Target, a transcriptional repressor from Novosphingobium sp. BW1: MPQSPPSTGHLPTTGREPRQERSRQHRIPAAQLDELVLAALARAAAPLSAYQIIAALRDERKTVAPPPIYRALKRLLDQGEIERIEMLSAYRIRIVEKCIHAICDSCGGLSSIPASHAVDALNAAMKHAGFASPRLSIEATGRCARCELADRGGAG

Starting design, a 90-residue minibinder: PSDEEKLKAPFMEYFLAILDKLSKEDDLKGIKEIDIDYEDDSEPLEAYIDENGNLVIYMEEPDDYIYYDKKTGIVTFVVAGETITFKLPQ

The two are predicted to dock like this:
């Protein structure tokens, strides 16, 4: 459990005021950082963790501290530009709505399987239970067709 | 390295850079304002040592902070609604 900062009774609140007004001459603008993150995700063959995003930016000679990266990820998630794959602790550009994210137990590959009818049924169940504007993220594991074929001597 | 270690390594690197900056201050009593500079970006931070000897760092975003529990060696980042916790190596 994270610990909260100490009571403000020992910390002057005026000391926090300059953070909002201070100039950051060497700061990457938020919009530019968001575009760098999106570009890294667009180039990737698989979802990237925050660590992998930072590493990808370093390969492009952009060194960014972790807090701005996490803030960019939150903005992009809130805007619906990217999604998080919880089983992988990783992010990718949102491409397919109303899908099942299937992760192969053998190769770790991710498949986003369109499933509009099933997702609509689950959303209806959520609304029937009283949830407003439900938003579903569905993840599952199994073995992909490629790995099944490889085990049976079939070449894909 | 494990997936957990890979996730936390950039936070540990960043925290160690903060400690290096703080080690160059003459006295850590009261609030210390530092600018952590990561080549293409900097962020103003406000750091102080609480009554138990623990390090509290306020970040530019009002809800974001870092806490270092000196007794346990545990560092906690709270950033953008995420909590990242790791133990500082001895």
């Amino acid at each position: 459990m994270p610990q909260s900062p100490p009571s403000t009774g020992h910390l002057p609140t005026t000391g926090r005021e300059p953070r909002q007004e201070r100039s950051r001459q060497h700061r990457i603008p938020a919009a530019q950082l968001d575009e760098l993150v999106l570009a890294a995700l667009a180039r990737a063959a698989a979802p990237l963790s925050a660590y992998q995003i930072i590493a990808a930016l370093r390969d492009e000679r952009k060194t960014v501290a972790p807090p701005p990266i996490y803030r960019a990820l939150k903005r992009l998630l809130d805007q619906g530009e990217i999604e998080r794959i919880e089983m992988l602790s990783a992010y990718r550009i949102r491409i397919v709505e109303k899908c099942i994210h299937a992760i192969c137990d053998s190769c770790g590959g991710l498949s986003s399987i369109p499933a509009s009818h099933a997702v609509d049924a689950l959303n209806a169940a959520m609304k029937h239970a009283g949830f407003a504007s439900p938003r579903l993220s569905i993840e599952a594991t199994g073995r992909c067709a490629r790995c099944e074929l490889a085990d049976r001597g079939g070449a894909g | 390295p494990s997936d957990e270690e890979k996730l936390k390594a950039p936070f540990m690197e960043y925290f160690l850079a903060i400690l290096d900056k703080l080690s160059k201050e003459d006295d850590l009593k009261g609030i210390k304002e530092i600018d952590i500079d990561y080549e293409d970006d900097s962020e103003p931070l406000e750091a102080y040592i609480d009554e138990n000897g623990n390090l509290v760092i306020y970040m530019e975003e009002p809800d974001d902070y870092i806490y270092y529990d000196k007794k346990t060696g545990i560092v906690t980042f709270v950033v953008a609604g995420e909590t990242i916790t790791f133990k500082l190596p001895q």

The site combined a helical face of the target, bearing Tyr51, Pro66, Pro67 and Tyr70, with an arginine-rich stretch running back toward its N-terminus. The binder laid its first helix against the tyrosines and prolines, while acidic residues on its strands and loops met the arginines. All structures and binding effects here were computed, not measured, and could be mistaken.

The first trial combined D40N and E82A, and modelled binding moved neither up nor down. Binder residue 40, in a loop, only grazed the target's His26, Arg27 and Thr63 in either form. On the sixth strand, Ala82 still rested on target Tyr70 but lacked the glutamate's salt bridge to Arg84, suggesting that this bridge was dispensable. The starting design remained the baseline.

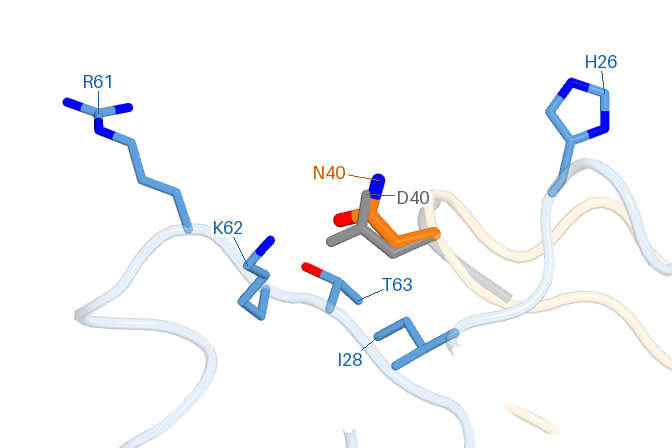
D40N near target His26, Ile28 and Thr63, with the old side chain gray, the new one orange and target residues blue. These views use one predicted model apiece and draw its polar contacts as dashes; the text counts only contacts that most of the models share.

The variant with F11Y and E60Q was predicted to engage the target far less strongly than the baseline, and no reliable pose emerged. In the binder's first helix, Phe11 had lain against target Pro66 and Tyr70, where an added hydroxyl might be hard to bury. The loop residue Glu60 had paired with target Arg27. Either change could have been responsible, and neither was kept.

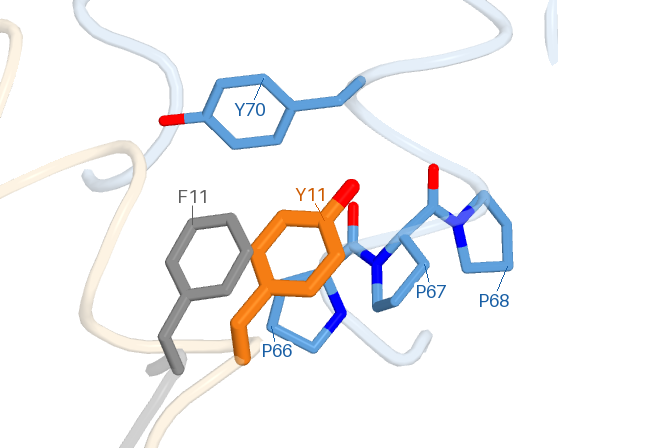
F11Y laid onto the earlier pose, beside target Pro66, Pro67 and Tyr70.

Y14K with A80L made the binder far worse in the prediction, leaving its placement uncertain. The helical Tyr14 had covered target Ala65, Pro66 and Pro67, a nonpolar patch ill suited to lysine. Ala80, in a loop against target Arg71 and Lys74, may have had no room to grow. The pair was dropped.

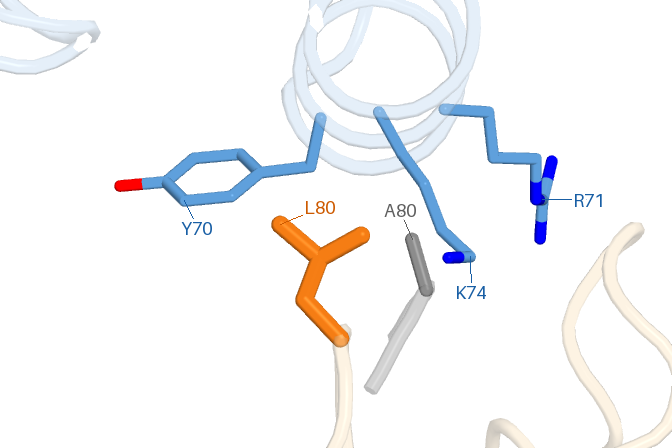
A80L laid onto the earlier pose, beside target Tyr70, Arg71 and Lys74.

Under K6R and E39D, computed affinity held steady. Both preserved charge and contact, with binder residue 6 on target Tyr51 and loop residue 39 on Thr63. The binder's Asp35 lost its salt bridge to target Arg22 without evident cost. The baseline stood.

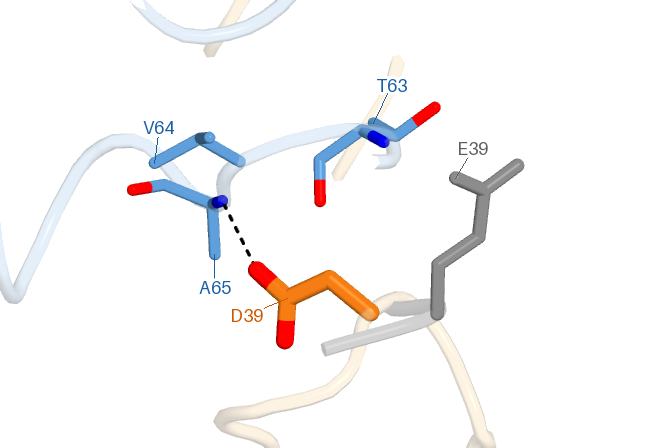
E39D beside target Thr63, Val64 and Ala65.

I31V and D41Y left the binder's predicted hold tighter. Val31 gave up the isoleucine's loop contact with target Pro12. On the second strand, Tyr41 traded a salt bridge to target Arg24 for broader engagement: it stayed against Arg27, reached Ala65 and Pro68, hydrogen-bonded to Arg71 and paired backbones with His26. Its neighbors Asp40 and Ser42 gained hydrogen bonds to the target's backbone. Tyrosine, offering both a ring and a hydroxyl, was the likelier contributor, though it was not tested alone. This variant became the baseline.

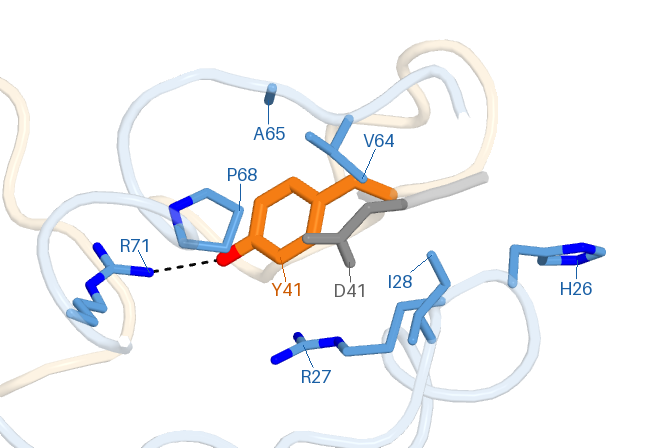
D41Y among target His26, Arg27, Ala65, Pro68 and Arg71.

E39Y with P44E scored level with the new baseline in predicted binding. The ring at binder position 39 found only the same partner, target Thr63. On the second strand, Glu44 replaced proline's packing against target Arg19 with a backbone hydrogen bond, while Ser42 lost hold of target Ser23. Neither mutation was retained.

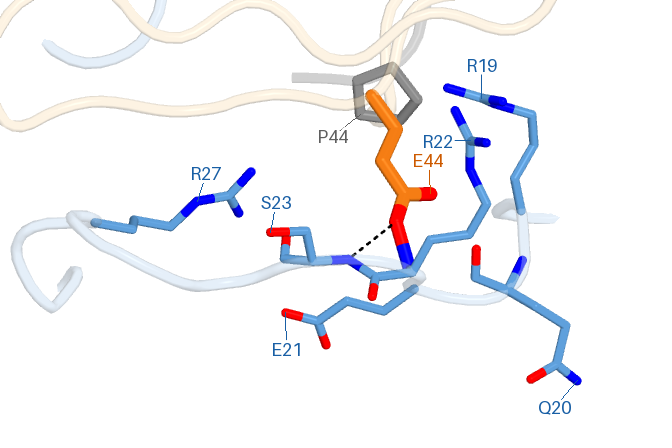
P44E near target Arg19, Arg22 and Ser23.

With K6H and F11A, modelled binding moved downward. The binder's His6 scarcely reached target Tyr51, and Ala11 left Pro66 and only brushed Tyr70. Nearby, Leu7 slipped off target Tyr51 and Glu13 lost Arg58, as though the shorter side chains had unseated the helix. The baseline was unchanged.

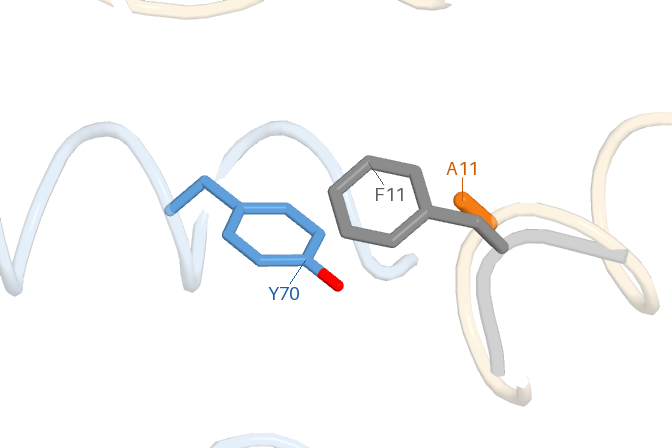
F11A beside target Tyr70, with the old binder laid onto the new pose.

The Y58R and A80G variant was predicted to engage the target less strongly. On the binder's third strand, Tyr58 had packed against target Leu11, whereas arginine put a positive charge near Arg16. Gly80 lacked the methyl group that had nestled against target Tyr70, Arg71 and Lys74. Repulsion and lost packing were both plausible causes, and the variant was set aside.

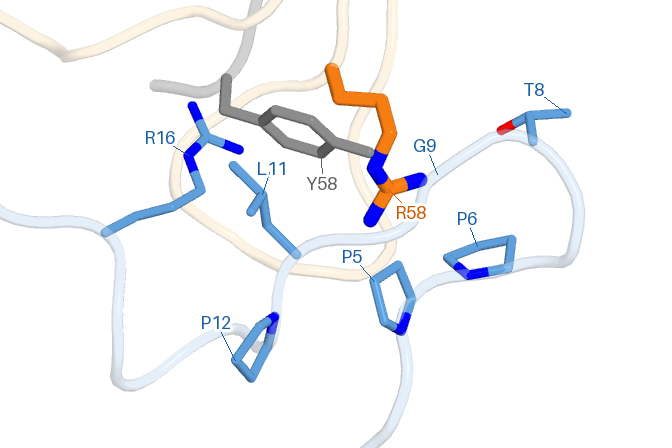
Y58R near target Leu11, Pro12 and Arg16.

K6F with L45Q made predicted binding far worse, and was discarded. The binder's Phe6 made little contact with target Tyr51, where lysine and arginine had both packed, perhaps through their flexible stems. On the second strand, Gln45 kept the backbone hydrogen bond to target Arg19. Binder Tyr41 lost its backbone pairing with His26, but the contacts did not fully explain so large a fall.

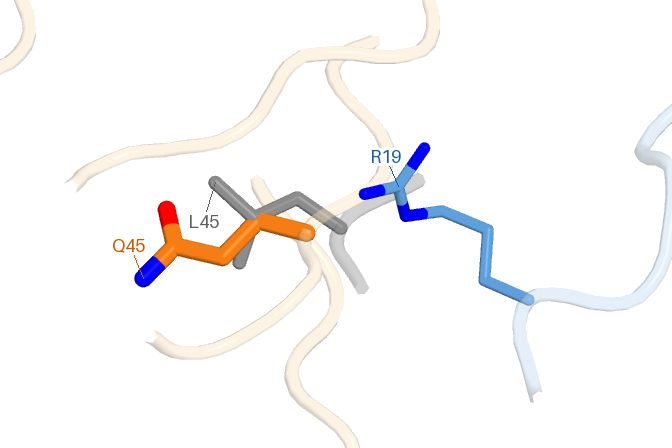
L45Q beside target Arg19.

Under E13D and L45F, computed affinity went down. Asp13, shorter than the glutamate it replaced in the binder's helix, no longer reached target Arg58, and Phe45 lost the backbone bond to Arg19. With both replacements of Leu45 faring poorly, the leucine may have supported the binder's own structure. The baseline was retained.

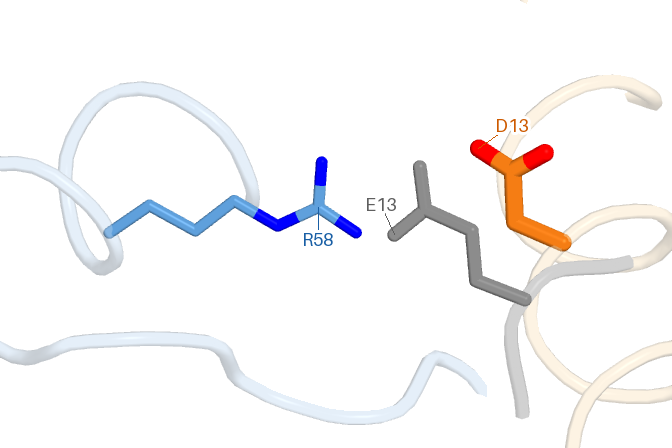
E13D near target Arg58.

P10E and Y58F left the modelled hold tighter. The binder's Pro10 had by now only skimmed the target; Glu10 packed on Tyr51 and took over the Arg58 salt bridge from Glu13. Removing a proline may also have steadied the helix, whose Asp3 gained contacts with target Ser49 and Tyr51. Phe58, without the hydroxyl, shifted from target Leu11 to Pro5 and Thr8. The credit could not be divided, and both mutations entered the baseline.

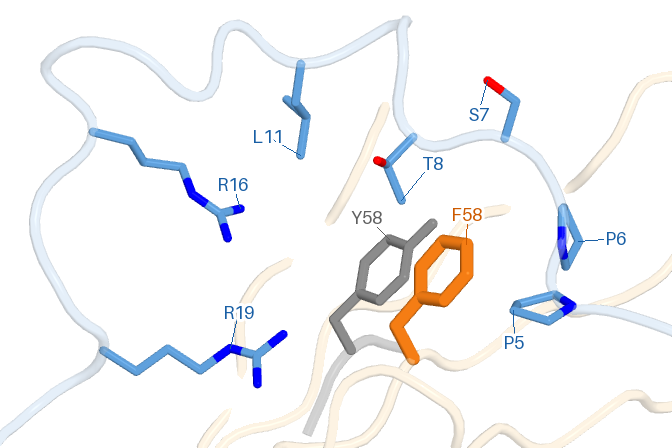
Y58F among target Pro5, Thr8 and Leu11.

L7N with A80I ranked below this baseline in predicted binding and was not kept. The helical Leu7 had sat among target Ala50, Tyr51 and Tyr70, and asparagine exchanged that packing for a hydrogen bond to Tyr70. Binder Ile80 still touched Arg71 and Lys74 but lost Tyr70, consistent with a space best fitted by alanine.

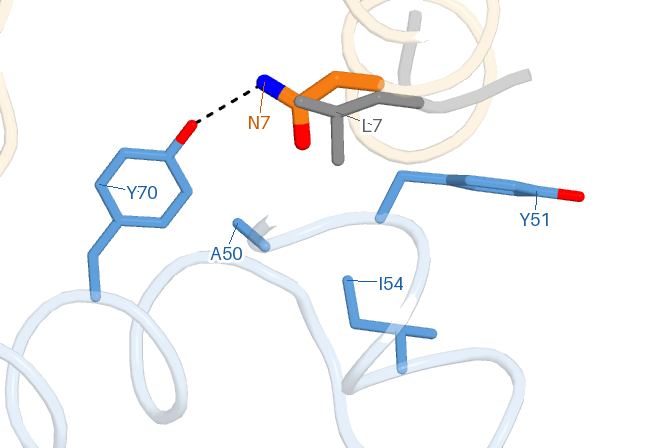
L7N among target Ala50, Tyr51, Ile54 and Tyr70.

After L7H and F11M, modelled binding moved sharply downward. The binder's His7 hydrogen-bonded to target Tyr70 but lost Ala50, while Met11 kept Pro66 and lost Pro67 and Tyr70. Binder Asp3 also let go of Ser49. Polar bonding again seemed a poor substitute for a close nonpolar fit, and the baseline stayed.

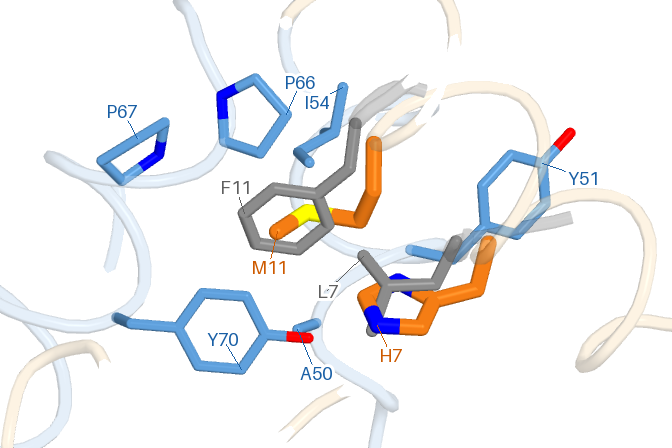
L7H and F11M near target Ala50, Tyr51, Pro66, Pro67 and Tyr70.

The E60R and E61Y variant was predicted to engage the target about as strongly as the baseline. Reversing the charge in this binder loop removed salt bridges to target Arg24 and Arg27 and left a like charge near Arg27. Arg60 perhaps compensated through a salt bridge to Glu21 and a backbone bond to Arg19. Tyr61 leaned on target Arg71 as glutamate had. The variant was not adopted, but it suggested that F11Y had been the more damaging partner of E60Q.

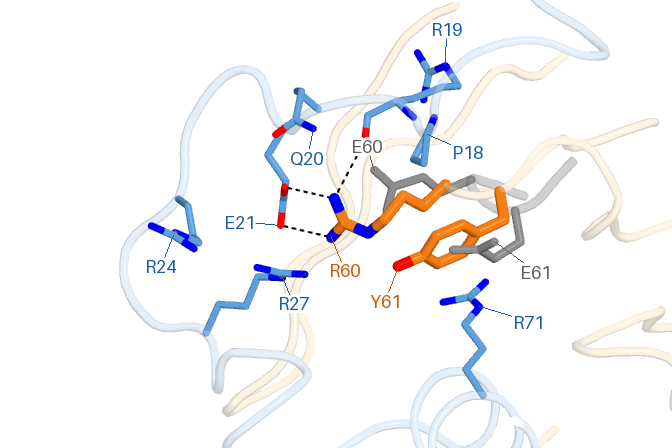
E60R and E61Y near target Arg19, Glu21, Arg24, Arg27 and Arg71.

D3E with L7F made the binder worse in the prediction. Early in the helix, Glu3 kept the hydrogen bond to target Ser49 but lost the one to Gln52, along with its packing on Tyr51. Phe7 touched more of the target than leucine had, adding Ile54 and Pro66, yet its bulk may have disturbed the seating of the helix. Both were passed over.

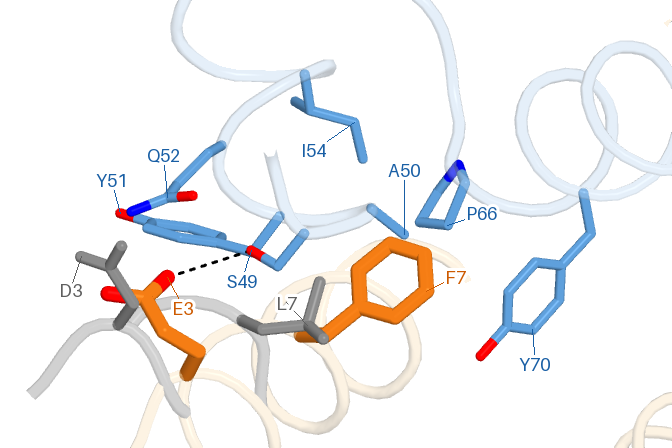
L7F and D3E near target Ser49, Tyr51, Gln52, Ile54, Pro66 and Tyr70.

Under E46Y and F58I, computed affinity held steady. On the binder's second strand, Tyr46 surrendered salt bridges to target Arg16 and Arg19 and only grazed Arg22. Ile58 found target Pro6 in place of Pro5 and Thr8, suggesting that this position did not need a ring. The baseline stood.

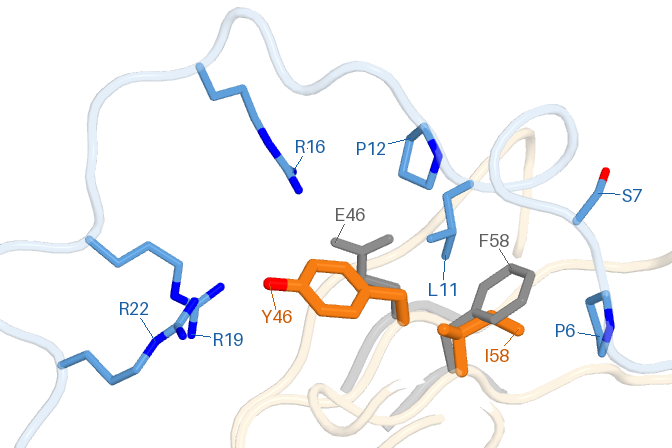
F58I and E46Y near target Pro6, Arg16, Arg19 and Arg22.

The best design overall carried P10E, I31V, D41Y and Y58F. It was predicted to bind far better than the start, with a confidently modelled interface.

Final design: PSDEEKLKAEFMEYFLAILDKLSKEDDLKGVKEIDIDYEDYSEPLEAYIDENGNLVIFMEEPDDYIYYDKKTGIVTFVVAGETITFKLPQ

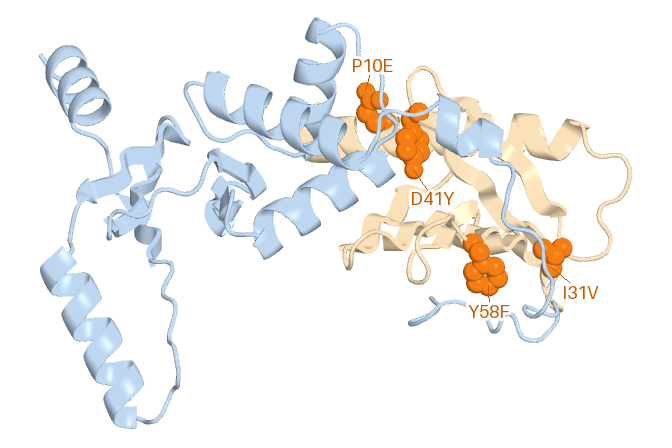
The final complex, with the target pale blue, the binder pale orange and side chains that differ from the start as orange spheres.

Since mutations were always tested in pairs, the preferences of single positions remained inferences. The predictions favored a binder helix closely fitted to the target's tyrosines and prolines: Leu7 among Ala50, Tyr51 and Tyr70, Phe11 on Pro66, Pro67 and Tyr70, and Tyr14 over Ala65 and Pro67. Around these, they favored Asp3 bonding to target Ser49 and Gln52, lysine or arginine at position 6 against Tyr51, and Glu10 reaching Arg58. Beyond the helix, they favored the binder's Tyr41 spanning target Arg27, Pro68 and Arg71, a nonpolar residue at 58 against the target's N-terminal tail, leucine at 45 and alanine at 80.

The changes to avoid were polar or differently sized replacements at binder positions 7 and 11, any move away from alanine at 80, and positive charge at 14 or 58. Although the site was rich in arginine, the salt bridges from binder positions 46, 60 and 82 could be lost in variants with no predicted penalty. The predictions rewarded well-matched packing more consistently than they rewarded opposite charges.